Minibinder design against a Paraglaciecola bS18-alanine N-acetyltransferase

The target is [ribosomal protein bS18]-alanine N-acetyltransferase from Paraglaciecola, and the binder is a 92-residue minibinder. Every structure and every change in binding described here is a computational prediction, and none has been confirmed by measurement.

Target sequence: MHSTEQPGAWSQAVFSDCLIEPYFAYQLVLDGELQGYYIGLQVLDEITLMDIAICSHYQGQGWGKFLLDDFIEQCRGRNGHEVWLEVRESNIPAINLYSSIGFELIEKRKAYYETNVGSEAALVMRLALRGRRSK

Starting binder sequence: QLTLTRRELRFRSKKPSLGLDKAELDRFLEEFSDNFKGVNANAEVDSPYEVRVFIDLAEEMPEEVKEKFAETLARKVQKFFDSKGLNFVYQQ

The two are predicted to dock like this:
Amino acid sequence: MHSTEQPGAWSQAVFSDCLIEPYFAYQLVLDGELQGYYIGLQVLDEITLMDIAICSHYQGQGWGKFLLDDFIEQCRGRNGHEVWLEVRESNIPAINLYSSIGFELIEKRKAYYETNVGSEAALVMRLALRGRRSK
Amino acid sequence: QLTLTRRELRFRSKKPSLGLDKAELDRFLEEFSDNFKGVNANAEVDSPYEVRVFIDLAEEMPEEVKEKFAETLARKVQKFFDSKGLNFVYQQ
Repeated sequence: MHSTEQPGAWSQAVFSDCLIEPYFAYQLVLDGELQGYYIGLQVLDEITLMDIAICSHYQGQGWGKFLLDDFIEQCRGRNGHEVWLEVRESNIPAINLYSSIGFELIEKRKAYYETNVGSEAALVMRLALRGRRSK
Repeated sequence: QLTLTRRELRFRSKKPSLGLDKAELDRFLEEFSDNFKGVNANAEVDSPYEVRVFIDLAEEMPEEVKEKFAETLARKVQKFFDSKGLNFVYQQ
């Protein structure tokens, strides 16, 4: 979803602001270093995945799925009933990952993301949760 | 004192929706509002074909958070209308 190759997008101030209700955020720390994170935003029983990222060095090694699975479990523990997200239509790997977990396409929003050559549509996807998981 | 900014959610029907209970809608919106500080929702029924729902949000609330409150309210109001068999549809 996002690259952490450059430091400018993810300051300590940004994390502090994202921890104010209705936000929640968790970090993946490996060997004492931040390697990934996710940020959720909850309004009643609806939770939005606002951001999820893994360090570019660790991409392609399953850590993205690991973080997403953890996020979904956090949503269940927070009594979420629906999870929503928005993703660039060109981000095929992310779309495939979300679909594999059960997210379904709900709508396409034109001109949602800015690009170097104009704008790009976003796909709005939804996952319905059924409460805490069965064992 | 909180300074509020207002967003408008518009719902329209092609058929007249004569069964809308305004008091029931008002209670639904009050319940939504009561869950949050700095959030107030209310409605105006303009005609049997149109309802406008307003959400007032604290000015200092980040814009992305305001958007998610508005999106959630729109979905909840749509479900409210659906549950009553009313033909109002959210106009994005």

The site on the target is a set of strands and nearby loops. Pro22, Tyr23, Leu41, Val43, Leu44 and Met50 offer a largely nonpolar surface. The site also holds the acidic Asp45, Glu46, Glu82, Glu86 and Glu107, along with Trp84, Arg109 and Tyr112. The starting binder meets it mainly with helix 2, while the end of helix 1 and the following loop cover target Val43 and Leu44. Each variant is built on the running best, initially the starting binder, and all mutations are in the binder.

Variant 1. Predicted affinity following S17Q, F32Q and F36Y turns out lower. In the starting binder, Phe32 of helix 1 rests against target Leu44, loop residue Phe36 covers target Val43 and Leu44, and Ser17 makes no lasting contact. The variant cannot be placed reliably on the target, so its contacts are unknown. Replacing a ring with polar glutamine beside a leucine is a plausible cost, but the mutations are not separated.

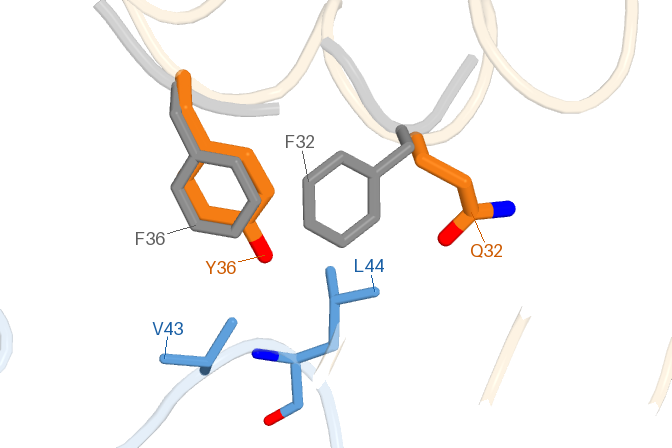
F36Y and F32Q near target Val43 and Leu44, overlaid on the earlier design's pose, with old side chains in gray, new ones in orange and target residues in blue. These views use one predicted model apiece and draw its polar contacts as dashes; only those that persist from model to model count as bonds in the text.

Variant 2. Once K68R, T72E and R75E are considered, binding is expected to decrease relative to the running best. All three lie in helix 2. Binder Lys68 forms a salt bridge with target Glu86, Thr72 hydrogen-bonds to target Glu46, and Arg75 pairs with that same glutamate while lying against target Trp84. No dependable pose emerges for the variant. Glutamates at 72 and 75 would bring negative charge up to Glu46, so repulsion is a likely contributor.

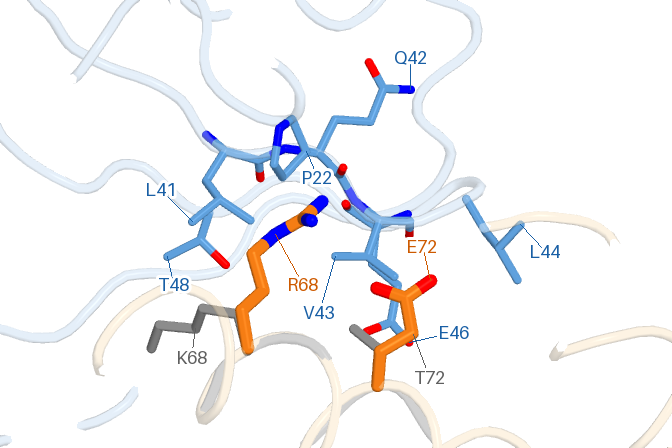
K68R and T72E overlaid on the earlier design's pose, with target residues including Leu41, Val43, Glu46 and Thr48.

Variant 3. Flagging E67K and F69H: probably looser than the running best, by prediction. In helix 2, Glu67 only grazes target Arg109 and Tyr112, while Phe69 sits against target Val43. The mutations reverse a charge and substitute a smaller, more polar ring. The modelled placement is too uncertain to show what either new side chain does.

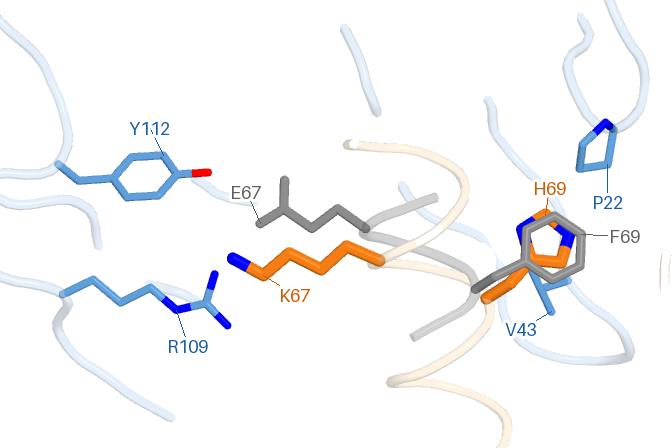
F69H and E67K with target Pro22, Val43, Arg109 and Tyr112.

Variant 4. As long as F32W, F36I and F69Q are included together, the binder is predicted to underperform the running best. These replace the phenylalanines that cover target Val43 and Leu44 with a larger ring, a branched aliphatic group and a polar amide. No trustworthy pose results. The nonpolar fit may be disturbed, though no single mutation can be blamed.

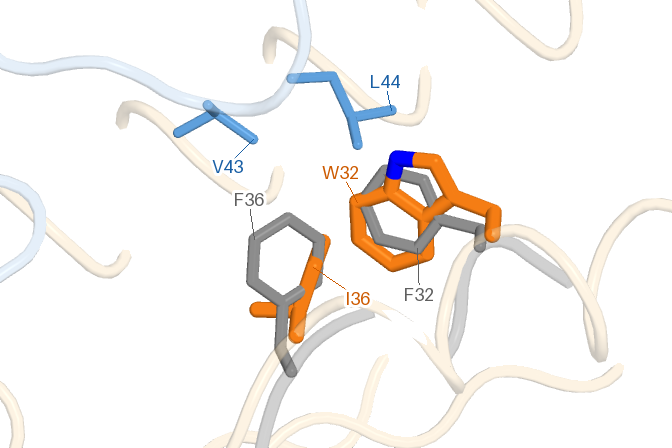
F36I and F32W overlaid on the earlier design's pose, beside target Val43 and Leu44.

Variant 5. For N35Y, R75Q and K76S, the predicted direction of binding is downward. Asn35 of helix 1 touches target Leu44, while binder Arg75 and Lys76 form salt bridges with target Glu46 and Asp45. The variant's position on the target is unresolved. Neutral glutamine and serine cannot keep those charge pairs, which may explain the decline, although the bulky tyrosine could also contribute. The starting binder remains the running best.

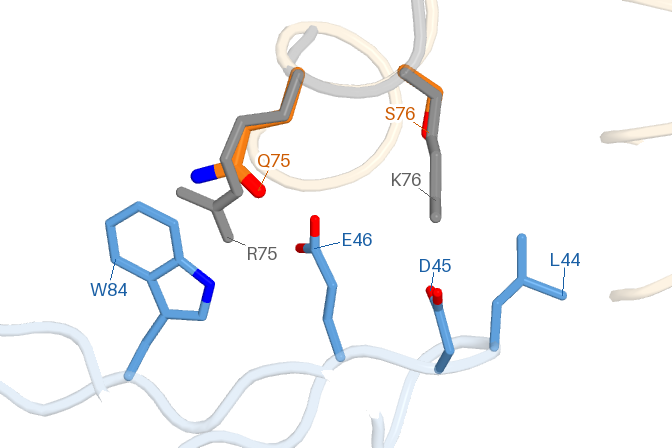
R75Q and K76S overlaid on the earlier design's pose, with target Leu44, Asp45, Glu46 and Trp84.

Variant 6. Note: E67K, K68A and F69H are expected to strengthen the complex. Binder Lys67 takes over the salt bridge to target Glu86 from Lys68 and hydrogen-bonds to target Tyr112, despite lying near the like charge of Arg109. Lys68 had stretched across target Leu41, Thr48 and Met50, whereas Ala68 touches only Leu41. His69 keeps the contact with target Val43. Only K68A distinguishes this from variant 3, so alanine makes the difference in this setting. A small residue may let the helix settle against the strands, or spare two adjacent lysines from competing for Glu86. All three mutations are carried forward.

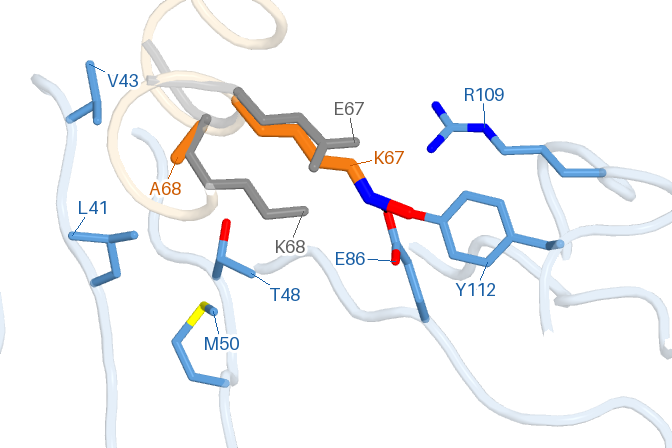
K68A and E67K with target residues including Leu41, Met50, Glu86, Arg109 and Tyr112.

Variant 7. Computed affinity following F32Q, F36Y and E64P turns out far lower. In the running best, Glu64 of helix 2 hydrogen-bonds to target Tyr23 and lies against Met50, and the two phenylalanines cover target Leu44. The variant has no reliable pose. Proline cannot make that side-chain hydrogen bond, and glutamine offers less nonpolar surface than Phe32. F32Q and F36Y also appear together in variant 1, so their effects remain entangled.

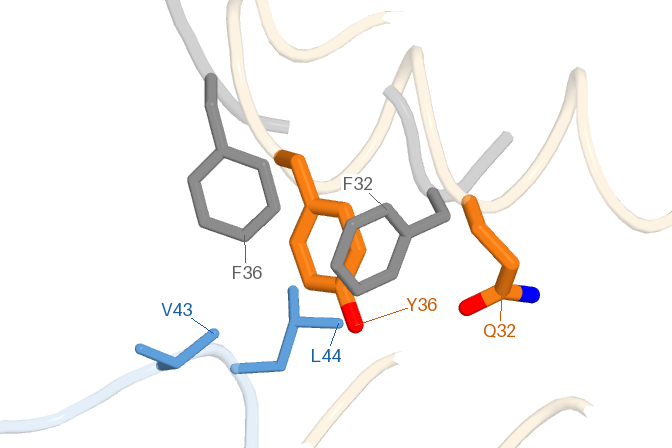
F36Y and F32Q beside target Val43 and Leu44.

Variant 8. Once F36Y, P62E and E64P are considered, binding is expected to increase. Binder Tyr36 keeps the ring contacts with target Val43 and Leu44 and adds a hydrogen bond to the Leu44 backbone. Loop residue 62, which as proline only brushed target Tyr23, now hydrogen-bonds to it as glutamate, replacing the bond from Glu64. Pro64 lies against target Met50, near the start of helix 2, where proline is often tolerated. The three mutations share the credit and join the running best. Since F36Y and E64P are acceptable here, suspicion in variant 7 shifts to F32Q or the absence of Glu62.

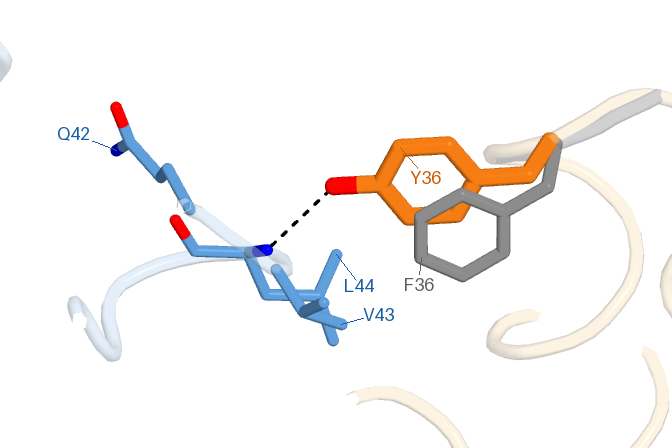
F36Y with target Gln42, Val43 and Leu44.

Variant 9. Flagging Y36I, H69M and K79V: probably looser than the running best in the prediction. Binder Ile36 still reaches target Leu44 but loses the backbone hydrogen bond and the Val43 contact, and binder Asn35 also comes away from Leu44. Met69 touches target Val43 as histidine did. In helix 2, Val79 gives up the salt bridge that lysine made with target Glu82. The nonpolar replacements apparently do not make up for the lost interactions.

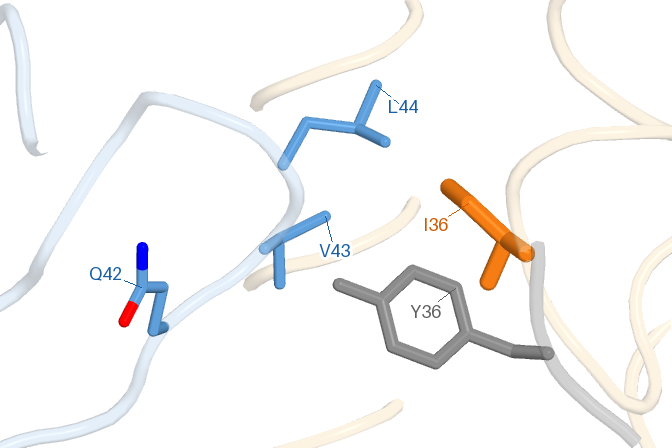
Y36I with target Gln42, Val43 and Leu44.

Variant 10. As long as D34S and V89K are included, the binder is predicted to outbind the running best. Neither position 34 in helix 1 nor loop position 89 has a persistent target contact before or after, so contacts do not explain the gain. Both mutations make the binder more positive, which might suit an acidic site, but that is conjecture. Both are kept.

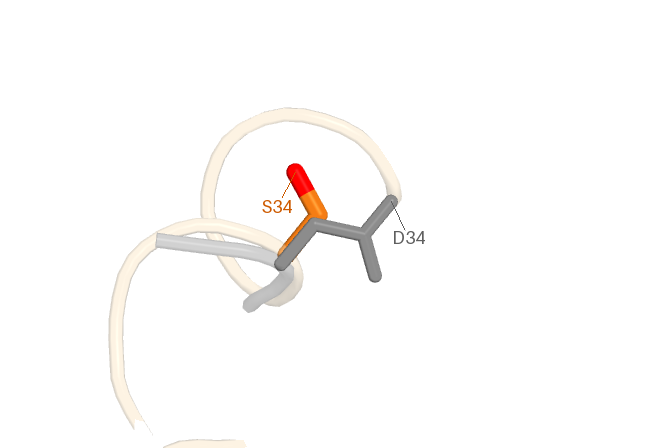
D34S, with no target residue close enough to be drawn.

Variant 11. For E62P, P64E and Q92N, the computed direction of binding is downward. The first two restore the starting residues. The hydrogen bond to target Tyr23 moves from binder position 62 back to Glu64, which lies more closely against Tyr23 and Met50 than the proline it replaces. At the binder's C-terminus, Asn92 hydrogen-bonds to target Glu107 just as glutamine did. The contacts give no clear reason for the decline. Glu62 with Pro64 may shape the start of helix 2 better, but Q92N could also be responsible.

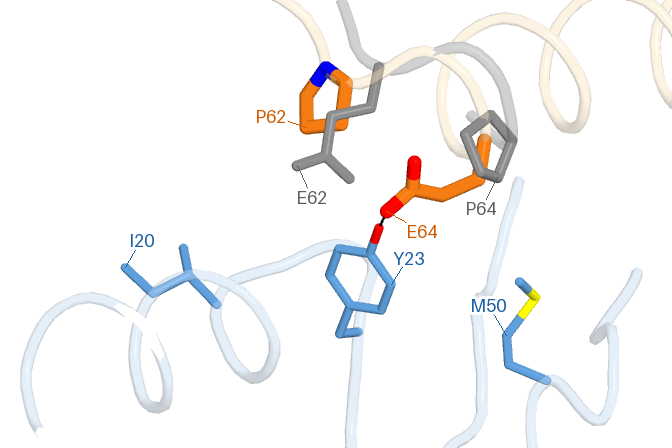
P64E and E62P with target Ile20, Tyr23 and Met50.

Variant 12. Note: N35V, V65P and T72I are expected to weaken the complex greatly. Binder Asn35 touches target Leu44, Val65 nestles among target Pro22, Tyr23 and Leu41, and Thr72 contacts target Val43 while hydrogen-bonding to Glu46. No credible placement is found for the variant. Isoleucine lacks the hydroxyl of threonine, and a second proline directly after Pro64 could distort helix 2. Any of the three mutations may contribute.

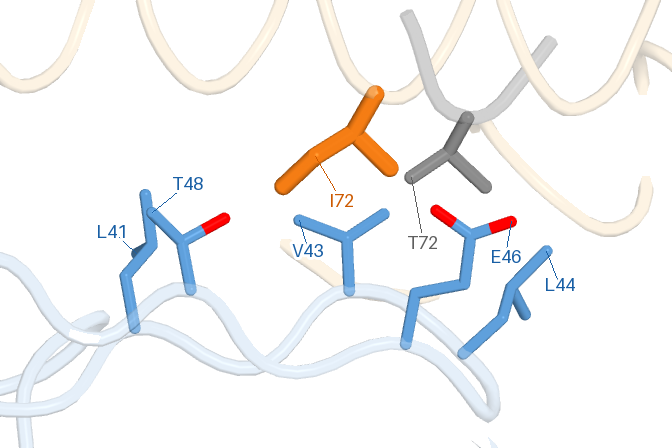
T72I with target Leu41, Val43, Leu44, Glu46 and Thr48.

Variant 13. Predicted affinity following N35Q turns out lower. As the only mutation, it accounts for the result. Binder Gln35 touches target Leu44 just as asparagine does, so the contacts do not reveal why. The extra methylene may fit less well where helix 1 ends.

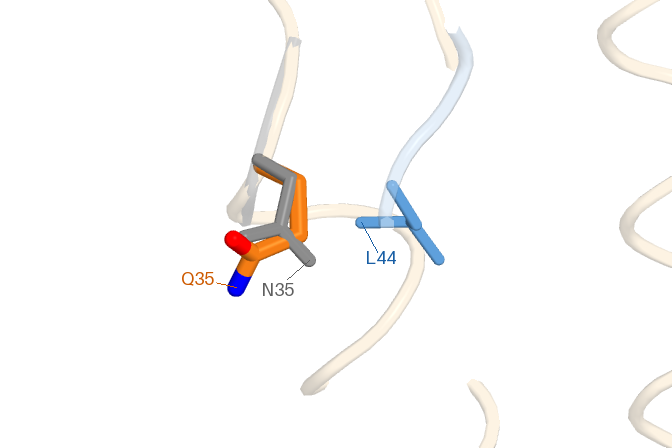
N35Q beside target Leu44.

Variant 14. Once G19D is considered, binding is expected to increase relative to the running best. This loop position has no sustained contact with the target as either glycine or aspartate, leaving the gain unexplained by the interface. Replacing glycine might steady the binder's own loop. The added negative charge also cautions against reading variant 10 as a general preference for positive charge. G19D is carried forward.

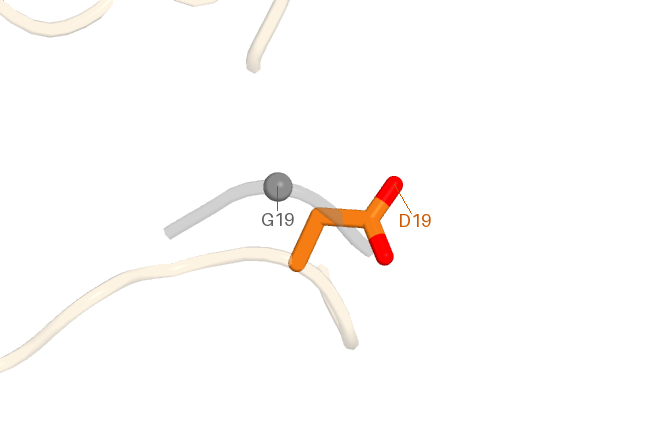
G19D, with no target residue near enough to be drawn.

Variant 15. Flagging H69M and K76N: probably far looser than the running best, as modelled. Binder Met69 preserves the contact with target Val43. Asn76, shorter than lysine and neutral, loses the salt bridge to target Asp45 and only skims Leu44 and Glu46. Binder Lys79 gains a salt bridge with Glu46, which evidently does not compensate. The lost Asp45 pairing is the most visible cost, but H69M also appears in the weaker variant 9 and cannot be cleared.

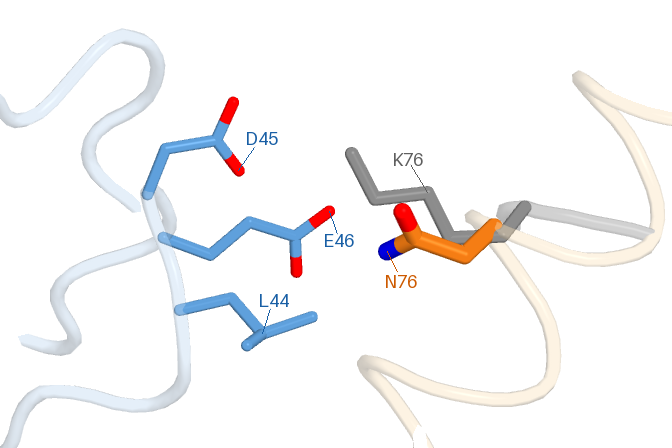
K76N with target Leu44, Asp45 and Glu46.

Variant 16. As long as E71Q is the only mutation, the binder is predicted to track the running best closely. Glu71 of helix 2 forms a salt bridge with target Arg109 but sits near the like charge of target Glu86. Glutamine gives up both the attraction and the repulsion, and hydrogen-bonds to Glu86. These effects plausibly cancel, and the running best keeps Glu71.

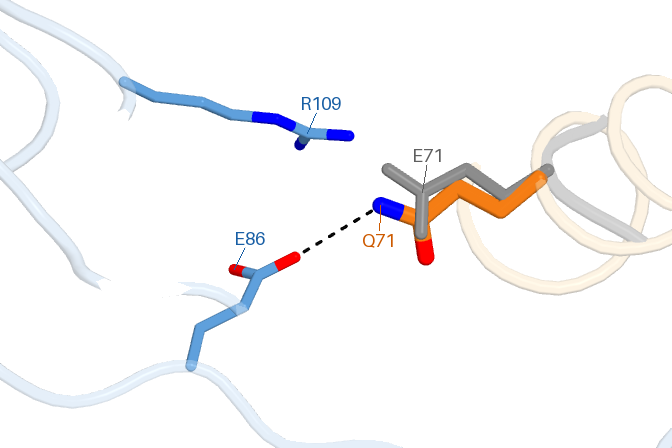
E71Q with target Glu86 and Arg109.

Variant 17. For F32Q and L73Y, the predicted direction of binding is sharply downward. Binder Gln32 still touches target Leu44, and position 73 in helix 2 stays clear of the target as either residue. The surroundings shift, however: binder Thr72 and Lys76 move against Leu44, Asn35 leaves it, and Arg75 no longer lies against target Glu46. A bulky tyrosine may upset the binder's own packing. F32Q is also shared with variants 1 and 7, which suggests that Phe32 matters, though it is never changed alone.

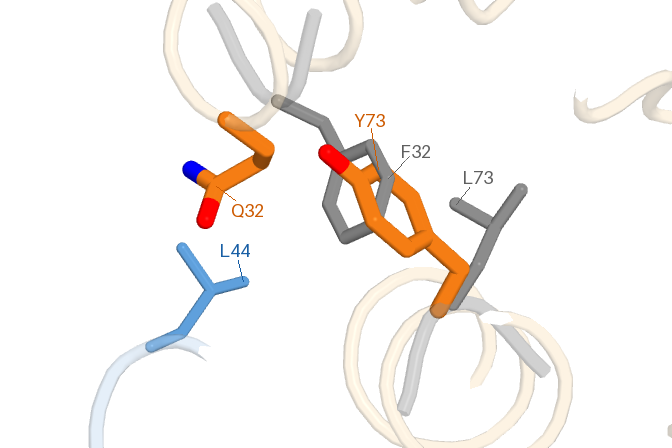
F32Q and L73Y with target Leu44.

Variant 18. Note: K67Q, A68V and K76R are expected to weaken the complex. Binder Gln67 loses the salt bridge to target Glu86 and the hydrogen bond to Tyr112. Val68 extends beyond target Leu41 to Val43, Thr48 and Met50, and Arg76 keeps the salt bridge to target Asp45 while also touching Leu44. Broader contact therefore does not ensure a better prediction. The loss of Lys67 may dominate, or valine may crowd a spot that suits alanine.

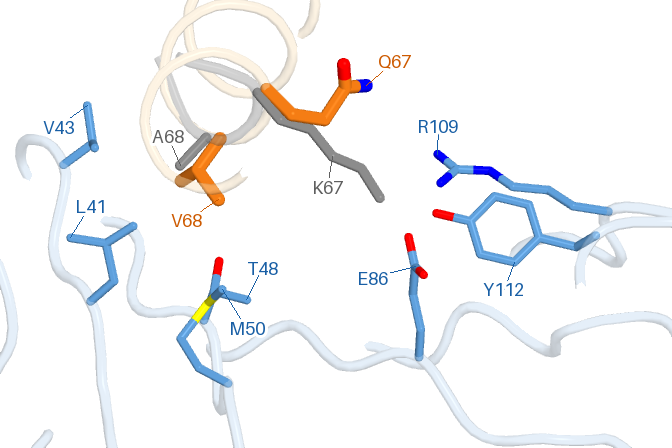
A68V and K67Q with target residues including Leu41, Val43, Met50, Glu86 and Tyr112.

Variant 19. Computed affinity following N35Q, now in a binder carrying Asp19, turns out lower. Glutamine again retains the contact with target Leu44, and the contacts again offer no explanation. The agreement with variant 13 supports a preference for asparagine over its longer counterpart.

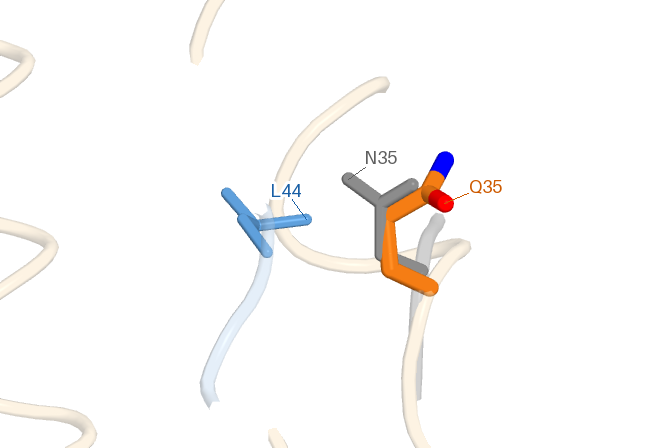
N35Q next to target Leu44.

The best design overall is variant 14, which carries G19D, D34S, F36Y, P62E, E64P, E67K, K68A, F69H and V89K. It is predicted to bind far better than the starting binder, and its interface is modelled with confidence.

Final binder sequence: QLTLTRRELRFRSKKPSLDLDKAELDRFLEEFSSNYKGVNANAEVDSPYEVRVFIDLAEEMEEPVKKAHAETLARKVQKFFDSKGLNFKYQQ

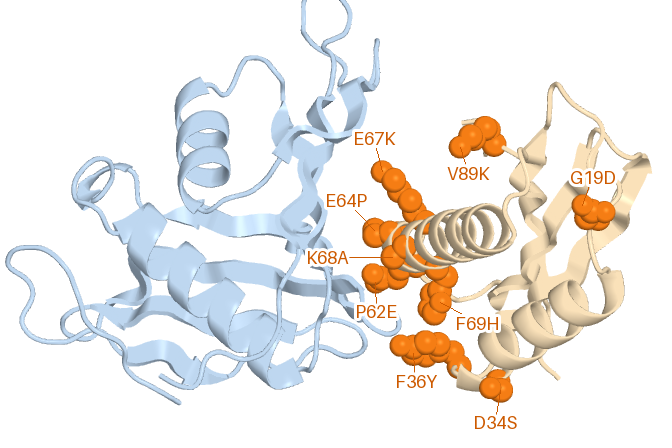
The whole final complex, with the target in pale blue, the binder in pale orange and side chains that differ from the start as orange spheres.

The predictions favor a binder that covers target Val43 and Leu44 with rings: Phe32, His69 and Tyr36, whose hydroxyl can also reach the target backbone. Position 35 does better with asparagine than glutamine. Val65 supplies nonpolar contact with target Pro22, Tyr23 and Leu41, Glu62 hydrogen-bonds to Tyr23 with Pro64 nearby, and a small alanine at 68 is favored against Leu41 when Lys67 and His69 flank it.

For the target's acidic residues, the predictions favor positive partners along helix 2: Lys67 for Glu86, Arg75 for Glu46, Lys76 for Asp45 and Lys79 for Glu82. Binder Thr72 and Gln92 add hydrogen bonds to target Glu46 and Glu107, and position 71 accepts either glutamate or glutamine. Ser34, Lys89 and Asp19 come with predicted gains that no direct contact explains.

The predictions disfavor variants that remove those positive charges, place acids opposite target Glu46, replace Phe32 with glutamine or the ring at 36 with isoleucine, or introduce methionine at 69, proline at 65 or tyrosine at 73. These cautions all rest on combined mutations, so they are less certain for any one position.